The target is methylmalonyl-CoA mutase from Veillonellaceae: MALDPKTKETVREEALRLSKEFAELDGRRPRVLLIEMENDLESDREERKLSANALADSGWDVDVSPSQQPEDAAKGAADNDVHFVFYTTTGDARGKNAVALSRALALYGRDDILIAVHQVPPEEKESLFRYGILCAFPKDYDYLQASLTMLRILIAREKQEMEEDDAY

We start from this antibody Fv, numbered sequentially along each chain: VH: EVQLVQSGAEVKKPGSSVKVSCKASGGSSKYYSTSWVRQAPGQGLEWMGAITPFQELINYAQKFQGRVTITADESTSTAYMELSSLRSEDTAVYYCARRLLWSKSREYWGQGTLVTVSS VL: NFMLTQPHSVSESPGKTVTISCTRSSGNIRGYGVQWYQQRPGSAPTTVIYENSRRPSGVPDRFSGSIDSSSNSASLTISGLKTEDEADYYCQSLTDDGSDGVFGGGTKLTVL

This is the structural model for those sequences.
Amino acid sequence: MALDPKTKETVREEALRLSKEFAELDGRRPRVLLIEMENDLESDREERKLSANALADSGWDVDVSPSQQPEDAAKGAADNDVHFVFYTTTGDARGKNAVALSRALALYGRDDILIAVHQVPPEEKESLFRYGILCAFPKDYDYLQASLTMLRILIAREKQEMEEDDAY
Amino acid sequence: EVQLVQSGAEVKKPGSSVKVSCKASGGSSKYYSTSWVRQAPGQGLEWMGAITPFQELINYAQKFQGRVTITADESTSTAYMELSSLRSEDTAVYYCARRLLWSKSREYWGQGTLVTVSS
Amino acid sequence: NFMLTQPHSVSESPGKTVTISCTRSSGNIRGYGVQWYQQRPGSAPTTVIYENSRRPSGVPDRFSGSIDSSSNSASLTISGLKTEDEADYYCQSLTDDGSDGVFGGGTKLTVL
Repeated sequence: MALDPKTKETVREEALRLSKEFAELDGRRPRVLLIEMENDLESDREERKLSANALADSGWDVDVSPSQQPEDAAKGAADNDVHFVFYTTTGDARGKNAVALSRALALYGRDDILIAVHQVPPEEKESLFRYGILCAFPKDYDYLQASLTMLRILIAREKQEMEEDDAY
Repeated sequence: EVQLVQSGAEVKKPGSSVKVSCKASGGSSKYYSTSWVRQAPGQGLEWMGAITPFQELINYAQKFQGRVTITADESTSTAYMELSSLRSEDTAVYYCARRLLWSKSREYWGQGTLVTVSS
Repeated sequence: NFMLTQPHSVSESPGKTVTISCTRSSGNIRGYGVQWYQQRPGSAPTTVIYENSRRPSGVPDRFSGSIDSSSNSASLTISGLKTEDEADYYCQSLTDDGSDGVFGGGTKLTVL
């Protein structure tokens, strides 16, 4: 899902516009925690660095946590009060770790923190969705496009919450 | 306020099909999961399946696999459930329900659609 | 392949407390989140409890939900019963692989 340079620039510009819109609605910039699990490969470290750069370039406040276990990552997400957690890994424990993270966030009373997982094989998507993962991006999915998708979700959530408050 | 309006009651013959619609009055349907649940006369609730357009996910209860098709049209905020090869046991009120992907705190139900299958 | 078993009916006087049980026949009830629905005659169901113990906005705090892992069951407790609480109540949980919703058989609550 590589994008040509002109399309990447268009996606980046739209993401920056949505980041500003979100900050006006929410009162702060969108914030993401990039997480790492103990047994991730060196190649996963480079992918996380690339994702951090893309998210920062498209309007996110990016935190990086060298988490060892899903419970540590959930604590970090709650302590930093992030809007999203982003997990990119080719490791075979991807699904197990992501599900454990979702459950740990719920135990902290923070299931409002959304989870995106990247490098997801097609056969893993449905299981992740059932257990509380909102976004499952396939292998080599463009990080700027993922950023845009995540920003659109945050904007939609803000607008839906305003409608619900007005209704009651 | 979100309201779900379902299509009207239908009377069907055994072996035919029925397609029930569920239209939302506001907002985009992309980020909702829409479930279908039926209730035979004097009986309890029975889950049939669900569709989640953003995740490109459709699930069917095993009992209905092969007979039920659930679809959504995001441009009209309408979900559909089609049940084929109808039998008298399929006589029931059919409900749609929807909730946001990021929150289960609010779930909206349609008014129900009575489908009568008479032999 | 599991069942959720509820008592067929329960009754209690206004102002009192009632508990409706929901027992899962196999698999761990704690693992999948339990919803509770209220259905008044002639109406669509509404959610009164989600994810074991959480209340949607607008549901009074006299409605509470709990899980007992030792009996593999969930409970809906309604304190300070009011006549408008008279309804059918259904629990719901997921299959072990999380793909299908399963409802309990329903409990008719009568408020005498």

Every structure and binding outcome here is computed, and none is measured.

## Trial 1: Heavy-chain Q55L

We begin with heavy-chain Q55L, in CDR-H2. The glutamine rests against target F129 and hydrogen-bonds to the backbone of target L134.

Predicted binding is sharply reduced, so the starting design remains our template, the best design so far. The mutant cannot be placed reliably on the target. Leucine's side chain cannot hydrogen-bond, so losing that backbone anchor is a plausible cause.

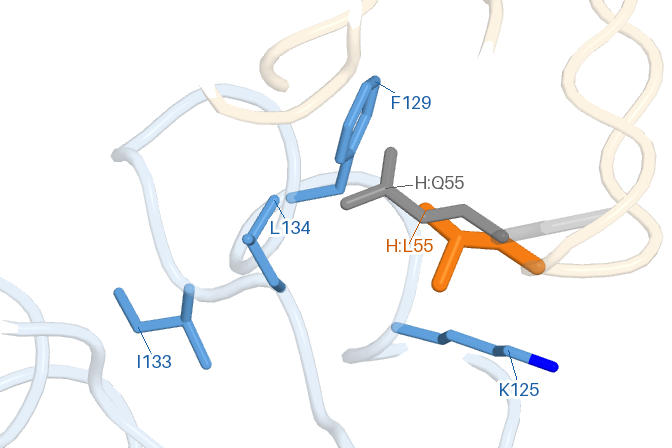
Heavy-chain Q55L, with the old side chain gray, the new one orange, and target K125, F129, I133 and L134 blue. The close-ups each come from a single predicted structure, whose polar contacts are dashed; a bond that most other predictions lack is treated as absent in the text.

## Trial 2: Heavy-chain W102Y+Y108D

Next come two CDR-H3 mutations, heavy-chain W102Y+Y108D. The tryptophan lies along a target helix at I153, A156 and R157, while the original tyrosine grazes target E164.

The pair is expected to hurt, and we drop it. Heavy-chain Y102 keeps target I153 and R157, reaches L114 and hydrogen-bonds to Q160, but loses A156. The aspartate makes no lasting contact. A smaller ring may cover the helix less well, though either mutation could be responsible.

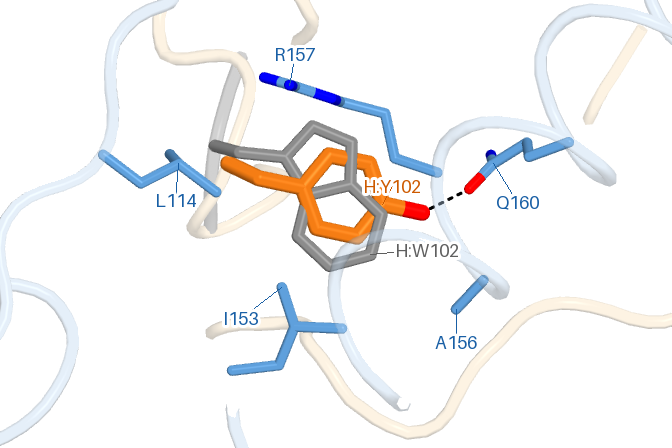
Heavy-chain W102Y beside target L114, I153, A156, R157 and Q160.

## Trial 3: Heavy-chain Q55M + light-chain E51R

Now we combine heavy-chain Q55M + light-chain E51R. The glutamine contacts target F129 and L134, and the glutamate, in CDR-L2, sits near another negative charge, target D111.

This design is predicted to bind far worse, and the template stands. Methionine touches target F129 and K125, with a backbone hydrogen bond to the latter, while arginine only brushes target G132. The bond to target L134 is gone, as in trial 1, which may explain the result. But other contacts shift too: heavy-chain F54 loses target C135, and heavy-chain R106 loses its salt bridge to target E164.

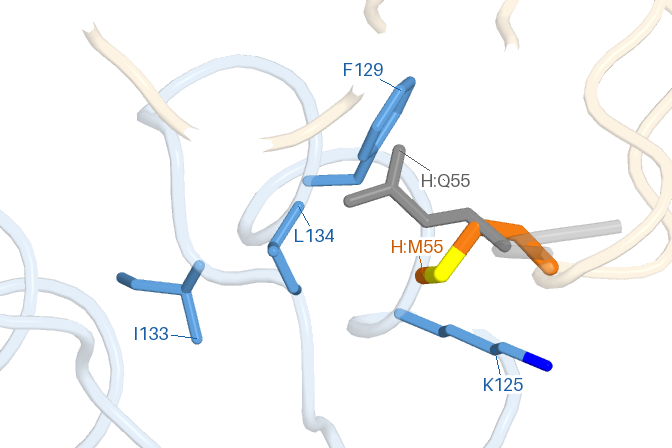
Heavy-chain Q55M with target K125, F129, I133 and L134.

## Trial 4: Heavy-chain Y31T+L101F

Consider heavy-chain Y31T+L101F. The CDR-H1 tyrosine covers target I153 and A156, and the CDR-H3 leucine meets target L134.

The predicted effect is strongly negative, so we keep neither. No dependable binding arrangement emerges. Threonine may be too short to cover the helix, or phenylalanine too bulky beside the target loop.

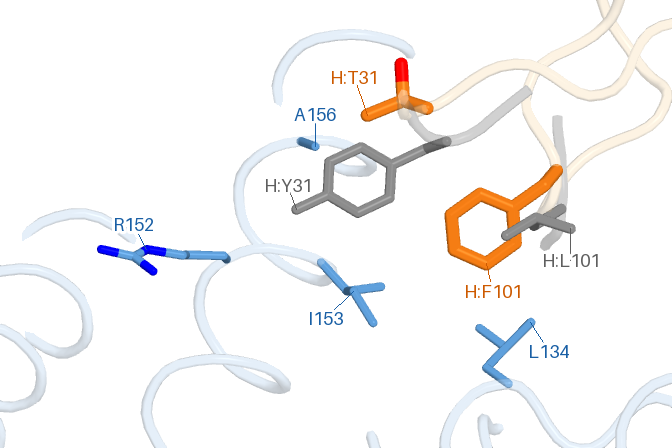
Heavy-chain Y31T+L101F near target L134, R152, I153 and A156.

## Trial 5: Heavy-chain Y108V

Heavy-chain Y108V replaces the tyrosine that just skims target E164.

Predicted binding is reduced, and the tyrosine stays. Valine has no persistent contact with the target. So faint a lost contact hardly explains the result; perhaps valine supports the CDR-H3 loop less well.

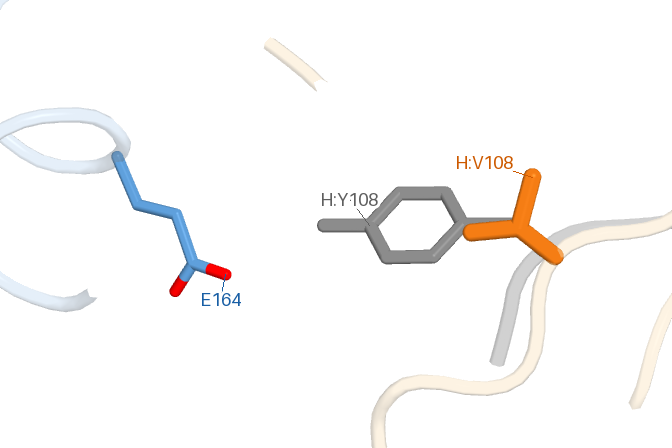
Heavy-chain Y108V and target E164.

## Trial 6: Light-chain Y32V

We move to CDR-L1 for light-chain Y32V. This tyrosine makes only glancing contact with target Y131.

The mutation is expected to help, and it enters the template. Valine settles against both target R130 and Y131. A compact, branched side chain probably fits this helical surface more easily than a long aromatic one.

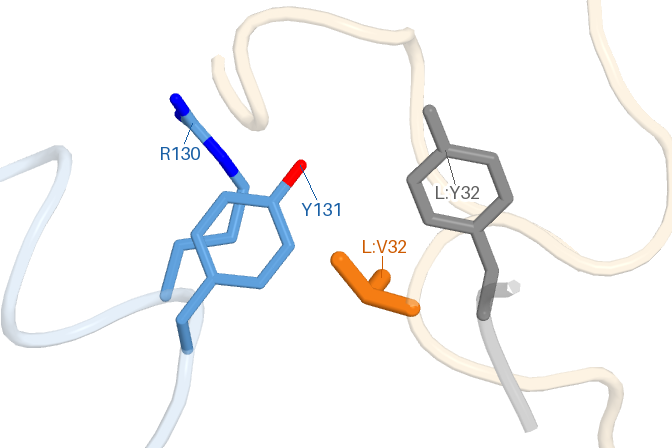
Light-chain Y32V beside target R130 and Y131.

## Trial 7: Heavy-chain F54I+L101D

On the updated template, we try heavy-chain F54I+L101D. The CDR-H2 phenylalanine sits against target C135, T149 and I153, and the leucine against target L134.

Predicted binding is greatly reduced, and we discard both. The modelled complex is too uncertain to show new contacts. Placing a charged aspartate against a hydrophobic leucine is a likely cost, although losing the ring could contribute.

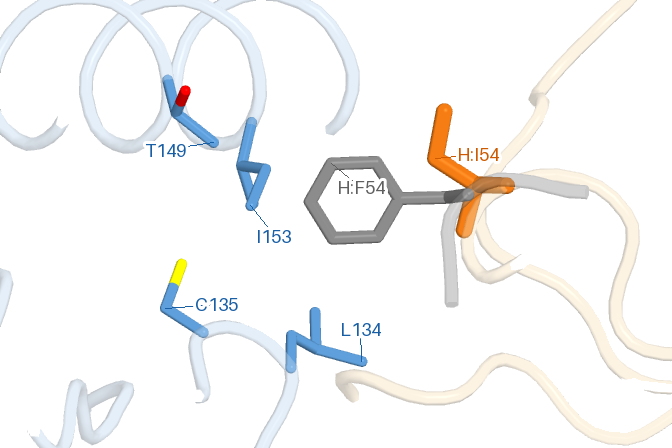
Heavy-chain F54I with target L134, C135, T149 and I153.

## Trial 8: Heavy-chain W102D + light-chain G98V

Here we have heavy-chain W102D + light-chain G98V. The tryptophan spans target I153, A156 and R157, while the CDR-L3 glycine lightly touches target E126 and R130.

Together they are expected to hurt badly, so the template holds. Aspartate forms a salt bridge with target R157 but gives up I153 and A156, and valine leans on target R130. Among other shifts, heavy-chain Y31 loses target A156. The salt bridge probably cannot repay the lost hydrophobic contact, though valine may share the blame.

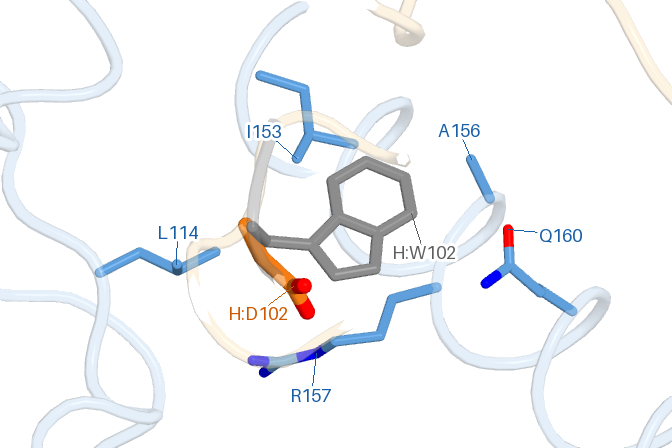
Heavy-chain W102D among target L114, I153, A156, R157 and Q160.

## Trial 9: Light-chain G98W

What about light-chain G98W alone? Again we replace the glycine at the fringe of target E126 and R130.

The mutant is predicted to bind worse, and we keep glycine. Tryptophan lies against target R130 and Y131 and adds a backbone hydrogen bond to the former, so the contacts don't explain the loss. The loop may need glycine's flexibility or small size.

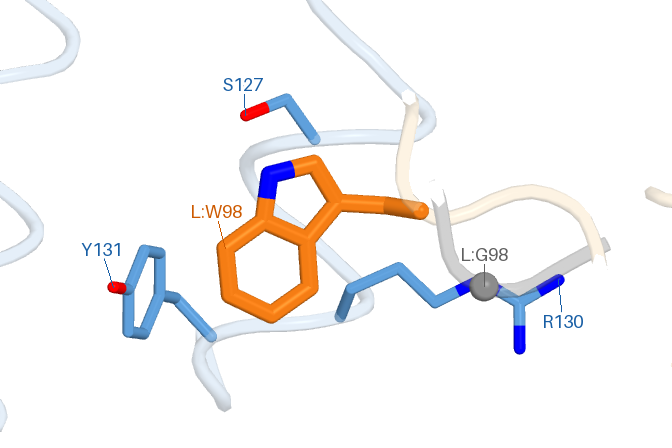
Light-chain G98W near target S127, R130 and Y131.

## Trial 10: Heavy-chain F54L

Heavy-chain F54L removes the ring that meets target C135, T149 and I153.

Predicted binding is essentially unchanged, and the template keeps phenylalanine. Leucine holds target I153 and trades the other contacts for L134, while light-chain D96 gains a backbone hydrogen bond to target R130. Apparently this patch can accept a hydrophobic side chain without a ring.

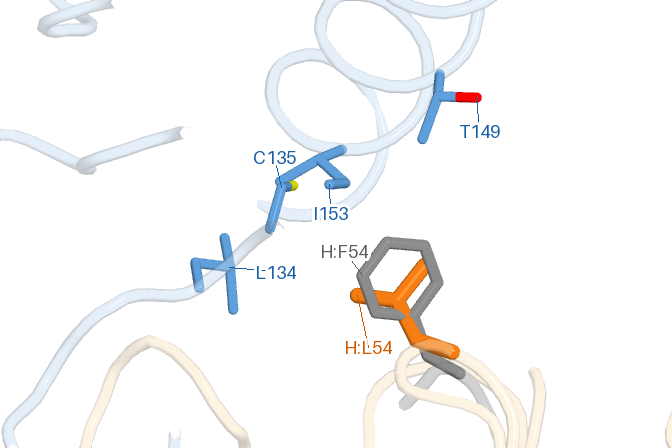
Heavy-chain F54L beside target L134, C135, T149 and I153.

## Trial 11: Heavy-chain W102L

With heavy-chain W102L, we change only the tryptophan over target I153, A156 and R157.

The predicted effect is negative, so tryptophan remains. Leucine contacts target L134, I153 and R157, and heavy-chain L100 loses target Q160. Like tyrosine and aspartate, leucine misses target A156, which suggests that the broad tryptophan ring is what spans this helix best.

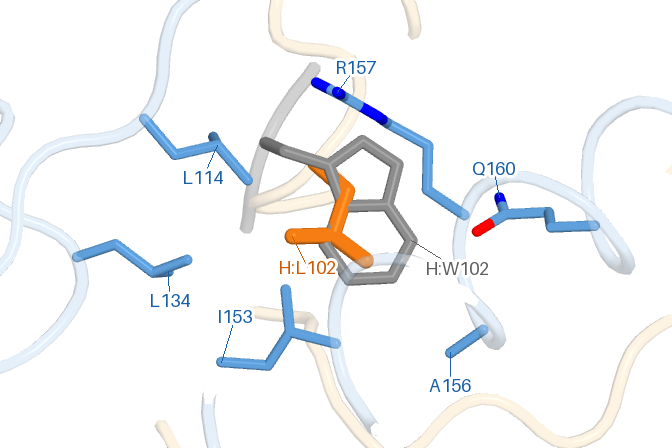
Heavy-chain W102L with target L134, I153, A156, R157 and Q160.

## Trial 12: Heavy-chain S103K+Y108D

Now take heavy-chain S103K+Y108D, in CDR-H3. The serine has no stable target partner, and in this template the tyrosine hydrogen-bonds to target E164.

Predicted binding is improved, and both mutations join the template. Lysine forms a salt bridge with target E164, while aspartate makes no sustained contact. The new charge pair is a plausible reason, especially since heavy-chain Y108D was part of an unfavorable pair in trial 2. Still, neither mutation is tested alone, so we cannot assign the credit.

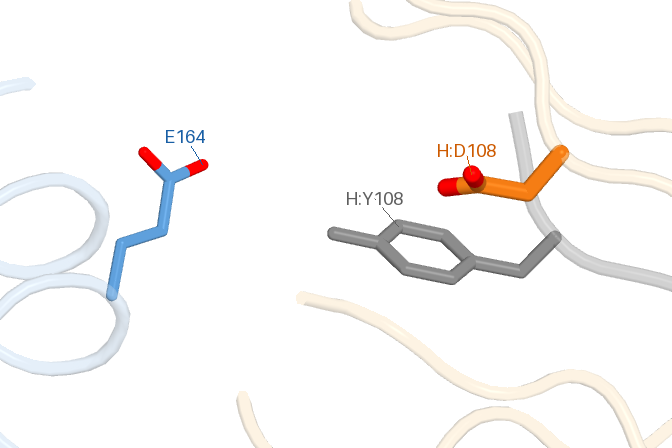
Heavy-chain Y108D and target E164.

## Trial 13: Light-chain L94D

Light-chain L94D changes a CDR-L3 leucine that scarcely reaches target R130.

The predicted effect is about neutral, and we leave the template alone. Aspartate's contact with that arginine is just as slight, and no salt bridge appears. The opposite charges are probably not positioned to pair.

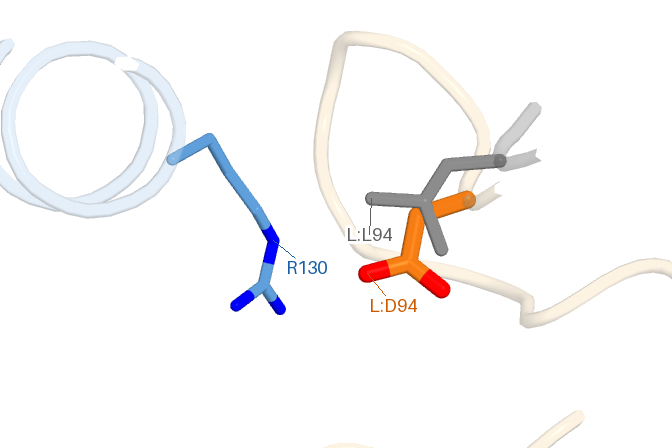
Light-chain L94D near target R130.

## Trial 14: Heavy-chain L57R

Back in CDR-H2, heavy-chain L57R replaces a leucine resting on target E126 and F129.

This design is predicted to bind about as well as the template, which keeps leucine. Arginine retains target F129 and forms a salt bridge with E126. The cost of drawing those charges away from water may cancel the gain.

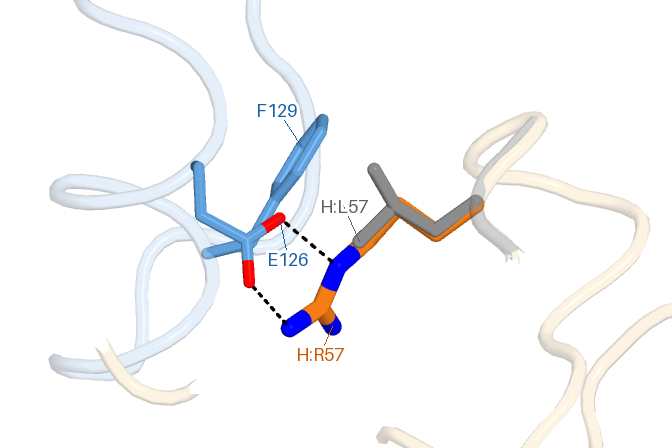
Heavy-chain L57R beside target E126 and F129.

## The resulting design

The best design overall carries light-chain Y32V and heavy-chain S103K+Y108D. It is predicted to bind better than the start, with a confidently modelled interface.

Its sequence is: VH: EVQLVQSGAEVKKPGSSVKVSCKASGGSSKYYSTSWVRQAPGQGLEWMGAITPFQELINYAQKFQGRVTITADESTSTAYMELSSLRSEDTAVYYCARRLLWKKSREDWGQGTLVTVSS VL: NFMLTQPHSVSESPGKTVTISCTRSSGNIRGVGVQWYQQRPGSAPTTVIYENSRRPSGVPDRFSGSIDSSSNSASLTISGLKTEDEADYYCQSLTDDGSDGVFGGGTKLTVL

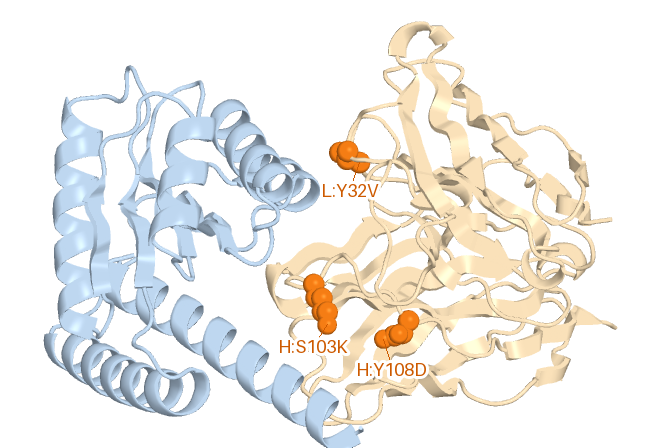
The whole final complex, with the target pale blue, the binder pale orange, and side chains that differ from the start as orange spheres.

So what does this target want? The predictions favor hydrophobic cover around target L134, I153 and A156. That means tryptophan at heavy-chain 102 and phenylalanine or leucine at heavy-chain 54. Heavy-chain Y31 and L101 also look worth keeping, although each is changed only in a pair. Beside them, the predictions favor heavy-chain Q55, whose amide can bond to the target backbone.

Around that core, they favor compact valine at light-chain 32, and heavy-chain K103 with D108, where the lysine joins heavy-chain R106 in pairing with target E164. Light-chain R54 pairs with target D111 but is untested. Heavy-chain 57 accepts leucine or arginine, and light-chain 94 leucine or aspartate.

They argue against shrinking heavy-chain W102, making heavy-chain Q55 hydrophobic, putting valine at heavy-chain 108, or adding bulk at light-chain G98. A new salt bridge is not enough in itself: the predictions favor designs that keep the hydrophobic core and its backbone hydrogen bond intact.